Scientist: The target is the bacterial hydrogenase assembly chaperone HypC/HupF: MCLGVPMQVVAVGEGEVVAEIDGVRKEASLMLLDEEVRVGDFVIVHAGFAISKLDEEDAQETLRLMREVFRPEDMA

The starting minibinder is: HLRGRVRRYAREVRRYMQKHMGGDPEAAYMFGRIMELMPDVEKDRLLKVLIRLFRLAARAGPGEARRIIRIIRNLLLLTYVIAEEKAAAAQ

In silico complex, binder last:
């Protein structure tokens, strides 16, 4: 199971977002974020909450660094 | 030995976190859980990456340093989530 991977926001609602990676969608509450989230942003989702927001550049750099730490099967 | 190196690197990273992240209690908690849950090989790899990033941040201008510290926080968060989920699955 590929957990902890940043997911891209595809819809923004009242206090929540829908995020997606590889066709898998998750709803996440924005209750824990104090910044605006827009479609196209990346979020880390944990326990039903968006717990961090990343722009695309930061998400890609973070994923690159994770590949130095984990073997590919641990990530996806 | 790997375990000894991991202990030394973890101390160094904790000092960097205090200096550059203001002793952020959430980051400290996540780092502690990562050190508790992950195998030494993965801890060694993570610690080397973190030390490299902190050293880059120390040499960078303020804007780039803030970006690097943000990357460090994101890496800790993602690693923490992975470590906790793997531990939960192993029960």
């Amino acid at each position: 199971m590929c957990l902890g991977v940043p997911m891209q926001v595809v819809a923004v609602g009242e206090g929540e977002v829908v995020a997606e990676i590889d066709g898998v969608r998750k709803e996440a509450s924005l209750m824990l974020l104090d910044e605006e989230v827009r479609v196209g942003d990346f979020v880390i989702v944990h326990a039903g909450f968006a717990i961090s927001k990343l722009d695309e550049e930061d998400a890609q750099e973070t994923l690159r660094l994770m590949r130095e730490v984990f073997r590919p099967e641990d990530m996806a | 030995h790997l375990r000894g190196r991991v202990r030394r690197y973890a101390r160094e990273v904790r000092r960097y976190m205090q200096k550059h992240m203001g002793g952020d209690p959430e980051a400290a908690y996540m780092f502690g859980r990562i050190m508790e849950l992950m195998p030494d090989v993965e801890k060694d790899r993570l610690l080397k990456v973190l030390i490299r990033l902190f050293r880059l941040a120390a040499r960078a201008g303020p804007g780039e340093a803030r970006r690097i510290i943000r990357i460090i926080r994101n890496l800790l968060l993602l690693t923490y989530v992975i470590a906790e989920e793997k531990a939960a699955a192993a029960q």

Colleague: All structures and outcomes here are computed predictions, not measurements.

Scientist: The first round changes the binder's arginine 45 to methionine, leucine 78 to methionine and isoleucine 82 to tyrosine. What happens?

Colleague: On the target, Arg45 touches Val69, Ile82 touches Phe70, and Leu78 sits among Gly4, Val5, Pro6, Ile44, Thr62 and Met66. Predicted binding is weaker. The replacements keep those partners, so the contacts don't explain the loss.

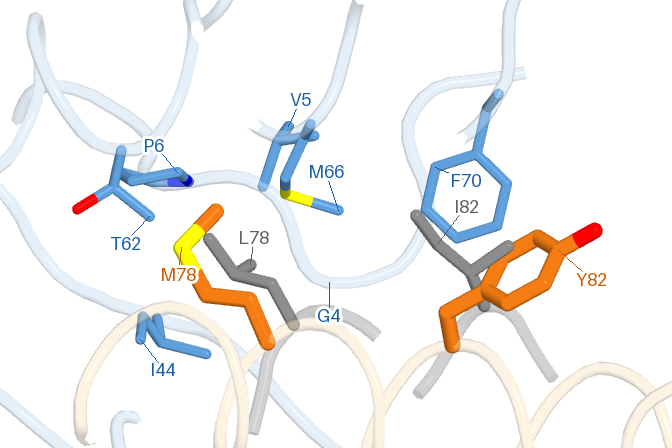
Leucine 78 to methionine and isoleucine 82 to tyrosine near target Met66 and Phe70, with old side chains gray, new ones orange and target residues blue. Dashes in these pictures mark polar contacts in a single prediction; the text follows the consensus of the predictions, so the two can differ.

Scientist: How about arginine 67 to asparagine, asparagine 74 to methionine and leucine 77 to valine?

Colleague: Arg67 forms salt bridges with target Glu57 and Asp58, Asn74 meets target Leu54, and Leu77 meets target Ile44 and Ile51. Predicted binding is about the same. Only position 67 loses its partners, suggesting its bridges are dispensable.

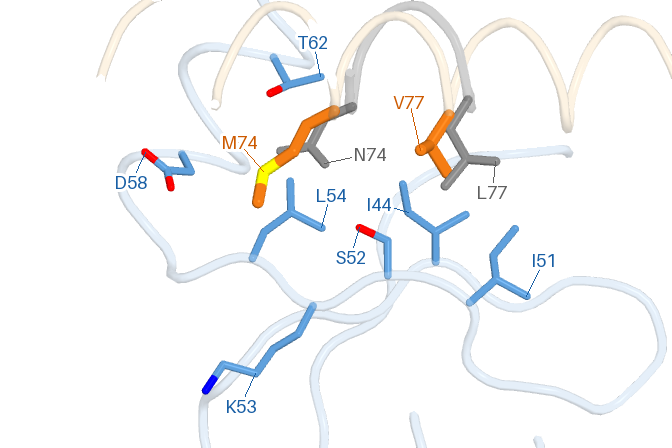
Asparagine 74 to methionine and leucine 77 to valine, near target Ile44, Ile51 and Leu54.

Scientist: And arginine 45 to proline with arginine 70 to proline?

Colleague: Arg45 rests on target Val69, and Arg70 pairs with target Asp58. The predicted effect is strongly negative. No reliable binding pose emerges, probably because prolines disrupt the binder's third and fourth helices.

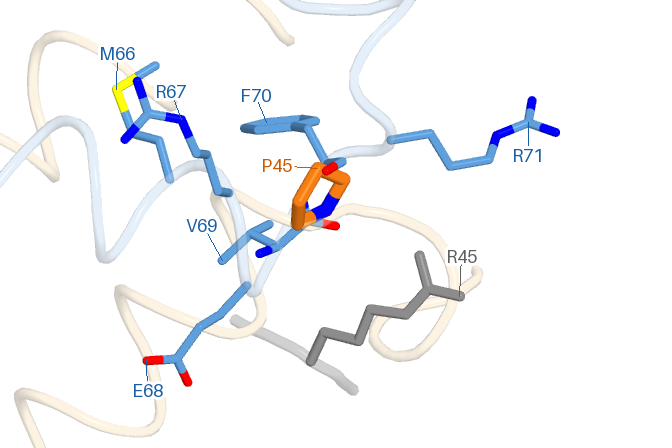
Arginine 45 to proline, overlaid on the earlier pose near target Val69 and Phe70.

Scientist: What about arginine 67 to tyrosine and leucine 78 to methionine?

Colleague: Arg67 bridges to target Glu57 and Asp58, while Leu78 occupies the target's pocket around Ile44. Predicted binding hardly moves. Tyr67 only grazes the target and Met78 keeps most pocket contacts, so both positions seem tolerant.

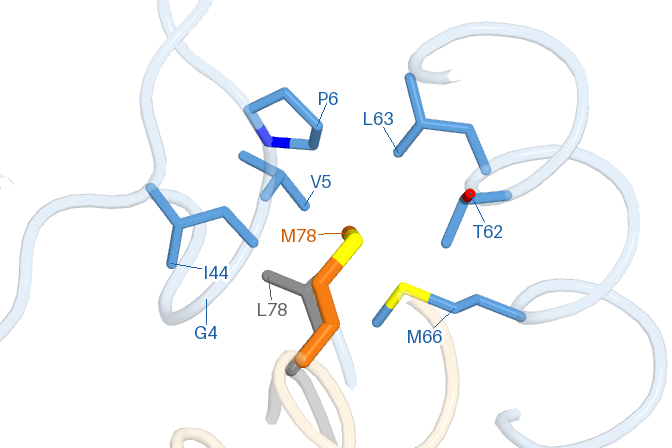
Leucine 78 to methionine, among target Val5, Pro6, Ile44 and Met66.

Scientist: Leucine 46 to methionine, valine 49 to tyrosine and arginine 52 to asparagine?

Colleague: All face a target helix: Leu46 against its Val69, Val49 against its Leu65 and Glu68, and Arg52 bridging to that glutamate. Predicted binding is much weaker. Tyr49 keeps its neighbors, but Met46 hardly reaches Val69 and the bridge disappears. Those losses, or tyrosine's bulk, could be responsible.

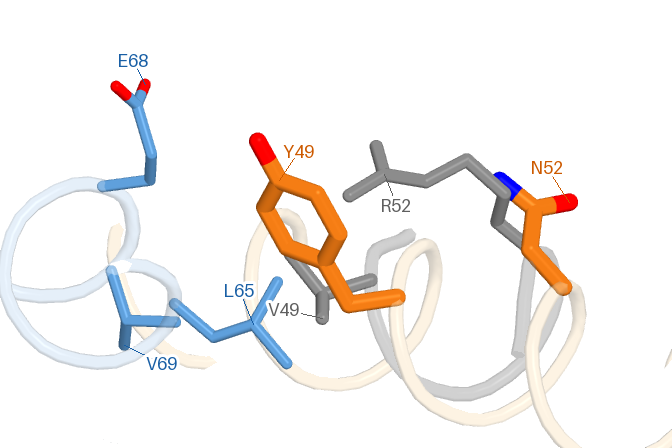
Valine 49 to tyrosine and arginine 52 to asparagine, facing target Leu65 and Glu68.

Scientist: What follows from methionine 38 to glutamine, valine 49 to alanine and glutamate 85 to tyrosine?

Colleague: Met38 touches target Phe70, Val49 target Leu65 and Glu68, and Glu85 target Leu3. The combination is computed to be unfavorable. Tyr85 stays on Leu3, but Gln38 loses contact and Ala49 only brushes target Val69, suggesting poorer nonpolar packing.

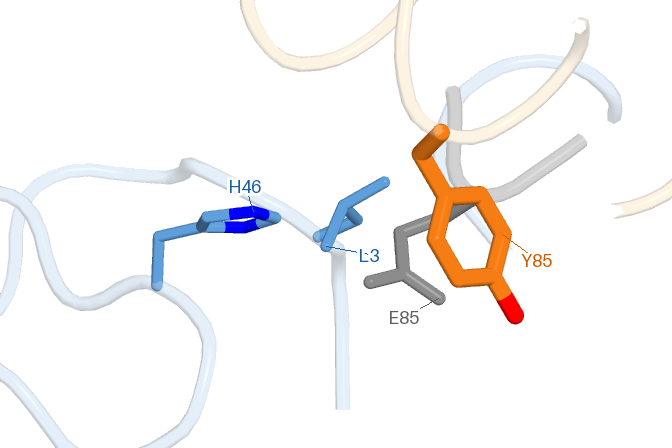
Glutamate 85 to tyrosine, beside target Leu3 and His46.

Scientist: And alanine 28 to phenylalanine, leucine 56 to glutamate and threonine 79 to valine?

Colleague: Only Thr79 has a steady target partner, Phe70. The predicted effect is about neutral. Valine, similar in shape to threonine, preserves that contact, and the others still make none.

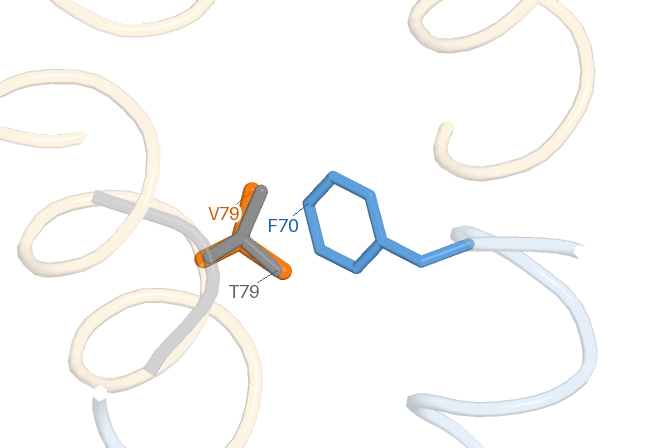
Threonine 79 to valine, beside target Phe70.

Scientist: How does the round with glutamate 42 to tryptophan, leucine 78 to histidine and valine 81 to asparagine fare?

Colleague: Glu42 touches target Phe70 near the like-charged Asp74, Leu78 fills the pocket, and Val81 meets target Gly4 and His46. This is predicted to weaken binding greatly. Without a trustworthy pose, crowding or burial of polar groups is only a guess.

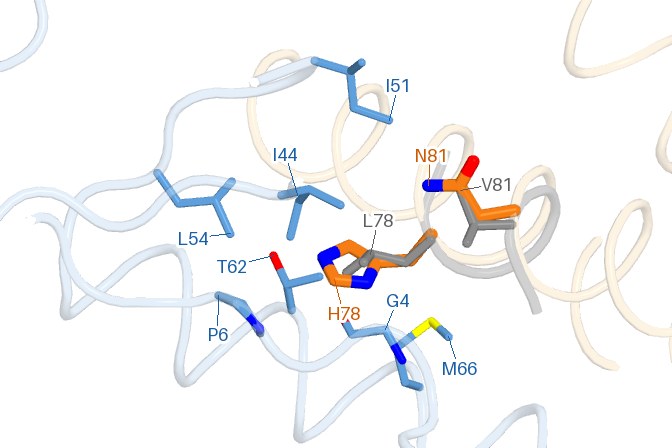
Leucine 78 to histidine and valine 81 to asparagine, with target Gly4, Ile44 and Met66.

Scientist: Isoleucine 71 to lysine and lysine 86 to arginine?

Colleague: Ile71 lies against target Asp58 and Glu61, and Lys86 skims target Asp74. Predicted binding is stronger, making this the current lead. Lys71 forms a salt bridge with Glu61, and Arg86 lies against target Phe70. Either charge pairing or arginine's affinity for aromatic rings might explain the predicted gain.

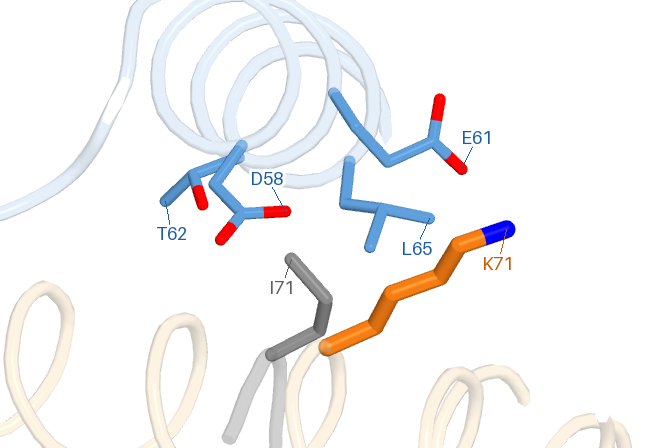
Isoleucine 71 to lysine, near target Asp58 and Glu61.

Scientist: From there, what about arginine 70 to lysine, lysine 71 to tyrosine and glutamate 85 to leucine?

Colleague: Arg70 and Lys71 pair with target Asp58 and Glu61, respectively. Glu85 touches target Leu3 and hydrogen-bonds to target His46. The predicted effect is negative. Lys70 keeps its bridge, but Tyr71 cannot form one and Leu85 loses contact, so missing polar interactions may matter.

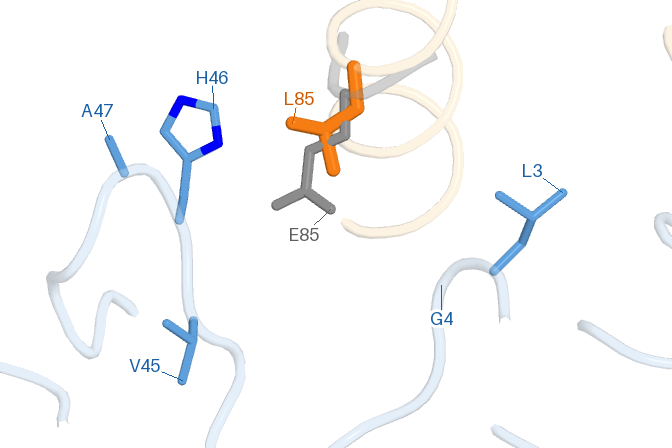
Glutamate 85 to leucine, near target Leu3 and His46.

Scientist: And asparagine 74 to serine, leucine 78 to serine and threonine 79 to valine?

Colleague: Asn74 touches target Leu54 and Thr62, Leu78 the pocket, and Thr79 target Phe70. Predicted binding is essentially unchanged. Val79 keeps its contact, Ser74 makes only light ones, and Ser78 touches target Met66 and hydrogen-bonds to the target's Gly4 backbone, perhaps offsetting lost packing.

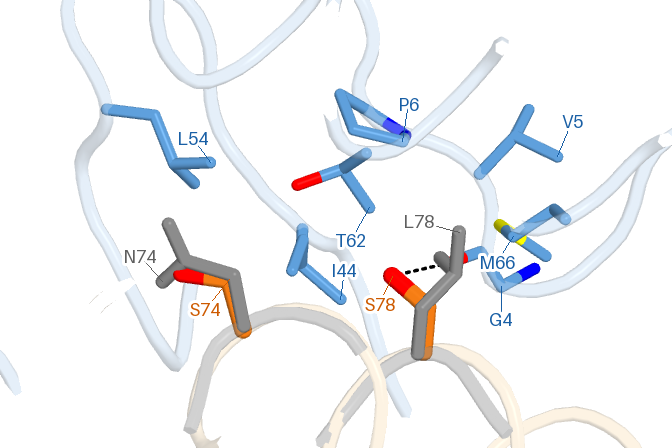
Leucine 78 to serine and asparagine 74 to serine, near target Gly4, Leu54 and Met66.

Scientist: What about leucine 53 to glutamate, again with asparagine 74 to serine and leucine 78 to serine?

Colleague: Leu53 just brushes target Leu65, and the other two start as before. This is predicted to strengthen binding and becomes the current lead. Glu53 settles against Leu65, Ser74 touches target Thr62, and Ser78 repeats its backbone bond. The difference from the previous round points to Glu53 or to retaining Thr79.

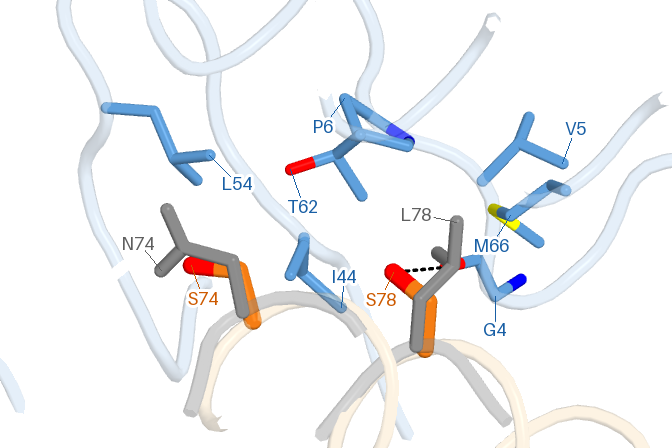
Leucine 78 to serine and asparagine 74 to serine, near target Gly4, Thr62 and Met66.

Scientist: Arginine 14 to leucine, threonine 79 to valine and arginine 86 to lysine?

Colleague: Arg14 has no steady target partner, while Thr79 and Arg86 touch target Phe70. Predicted binding is weaker. Leu14 stays out of contact and Val79 holds on, but Lys86 scarcely reaches the ring, a plausible cause.

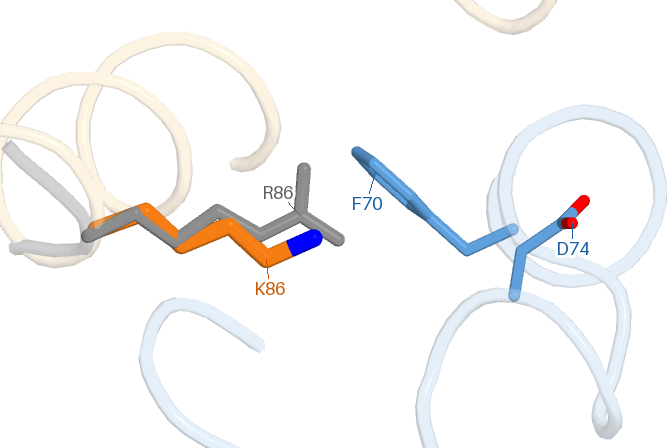
Arginine 86 to lysine, near target Phe70 and Asp74.

Scientist: What do valine 49 to serine and valine 81 to glutamine do?

Colleague: Val49 sits against target Leu65 and Glu68, and Val81 against target Gly4 and His46. The pair is computed to be highly unfavorable. Ser49 hydrogen-bonds to Glu68 but leaves Leu65, and the binder's Gln81 and Glu85 both lose His46. Polar groups seem poor substitutes for valine's compact packing.

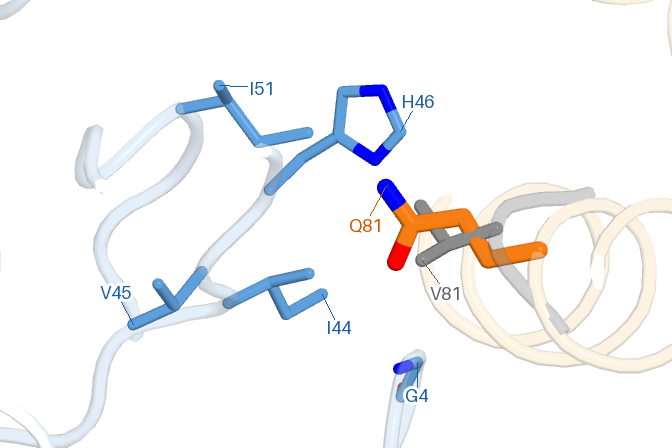
Valine 81 to glutamine, near target Gly4 and His46.

Scientist: And glutamate 53 to valine, lysine 71 to isoleucine and serine 74 to asparagine?

Colleague: Glu53 touches target Leu65, and Ser74 target Thr62. Lys71 bridges to target Glu61 but sits near the target's positive Arg64. The predicted effect is positive, and this becomes the current lead. Val53 keeps Leu65, Ile71 meets target Asp58 and Glu61, Asn74 regains target Leu54, and the binder's Arg86 bridges to target Asp74. Better packing and less repulsion may both contribute.

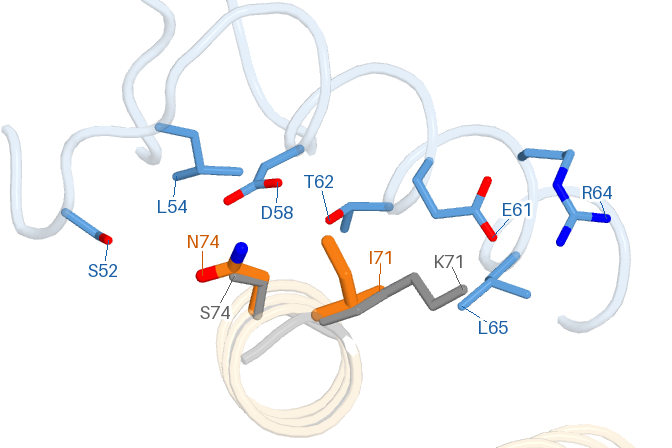
Lysine 71 to isoleucine and serine 74 to asparagine, near target Leu54, Glu61 and Arg64.

Scientist: How about leucine 77 to valine, valine 81 to glutamine and isoleucine 82 to methionine?

Colleague: Leu77 covers target Ile44 and Ile51, Val81 target Gly4 and His46, and Ile82 target Gly4 and Phe70. Predicted binding is far weaker. Most contacts persist, and Gln81 adds a hydrogen bond to the target's Val45 backbone, though Arg86 loses its bridge. Burying glutamine may cost more than that bond repays.

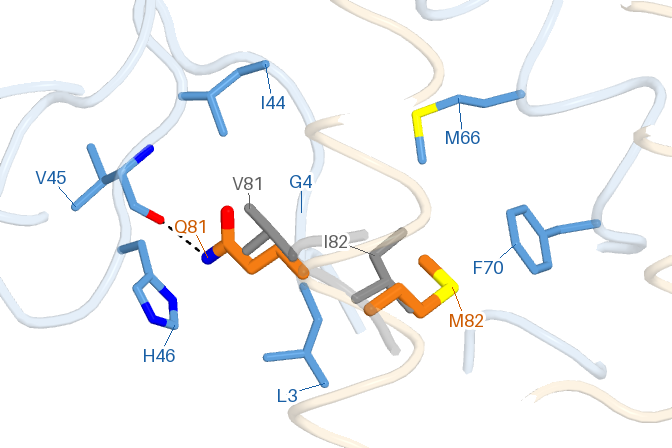
Valine 81 to glutamine and isoleucine 82 to methionine, near target Val45, His46 and Phe70.

Scientist: Asparagine 74 to histidine and arginine 86 to valine?

Colleague: Asn74 touches target Leu54 and Thr62, while Arg86 engages target Phe70 and Asp74. Predicted binding stays about level. His74 keeps its partners and Val86 has none; the contacts don't explain why that loss is tolerated.

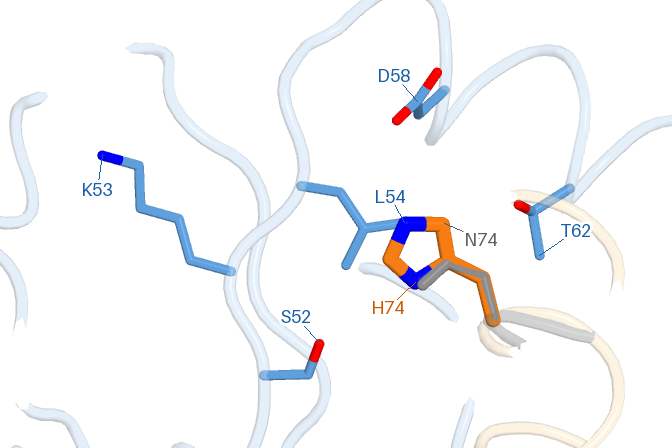
Asparagine 74 to histidine, near target Leu54 and Thr62.

Scientist: And isoleucine 71 to asparagine, glutamate 85 to tryptophan and arginine 86 to leucine?

Colleague: Ile71 meets target Asp58 and Glu61, Glu85 target Leu3 and His46, and Arg86 target Phe70 and Asp74. These changes are predicted to weaken binding. Asn71 keeps only Glu61, Trp85 only Leu3, and Leu86 nothing steady. Losing the His46 hydrogen bond may contribute, as may reduced packing on target Leu65.

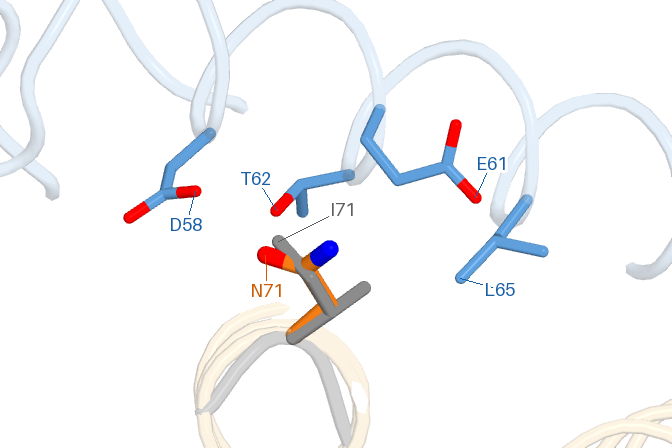
Isoleucine 71 to asparagine, near target Asp58 and Glu61.

Scientist: Which design comes out best overall?

Colleague: The lead from round fifteen, whose predicted binding is far stronger than the start's. Its net changes are leucine 53 to valine, leucine 78 to serine and lysine 86 to arginine: HLRGRVRRYAREVRRYMQKHMGGDPEAAYMFGRIMELMPDVEKDRLLKVLIRVFRLAARAGPGEARRIIRIIRNLLLSTYVIAEERAAAAQ

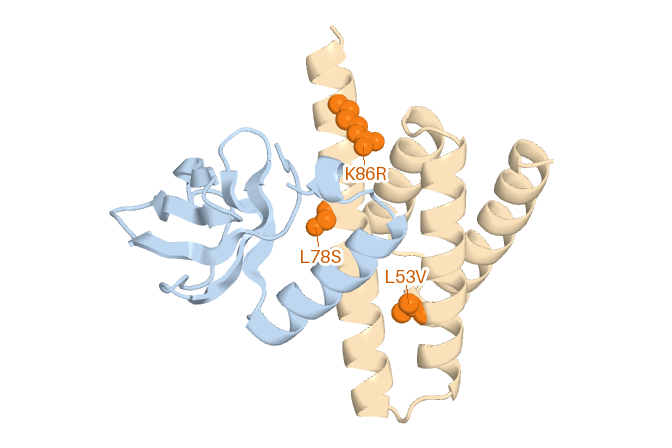
The final complex, with the target pale blue, the binder pale orange and side chains differing from the start as orange spheres.

Scientist: So what does this target want from a binder?

Colleague: Changes come in groups, so single-position preferences are inferences. The predictions favor an interface carried by the binder's third and fourth helices. On the third, nonpolar Leu46, Val49 and Val53 cover target Leu65 and Val69, while Arg52 pairs with target Glu68. On the fourth, nonpolar Leu75, Leu77, Val81 and Ile82 cover the target's Met66, Ile44, Gly4 and Phe70.

They also favor polar side chains with specific partners: Arg70 by target Asp58, Ser78 by the target's Gly4 backbone, and Glu85 by target His46. Arginine looks preferable to lysine at binder position 86, though one valine variant holds level, and positions 67 and 74 accept varied side chains. The predictions argue against prolines in these helices, polar residues at 81, and replacing Val49 or Glu85.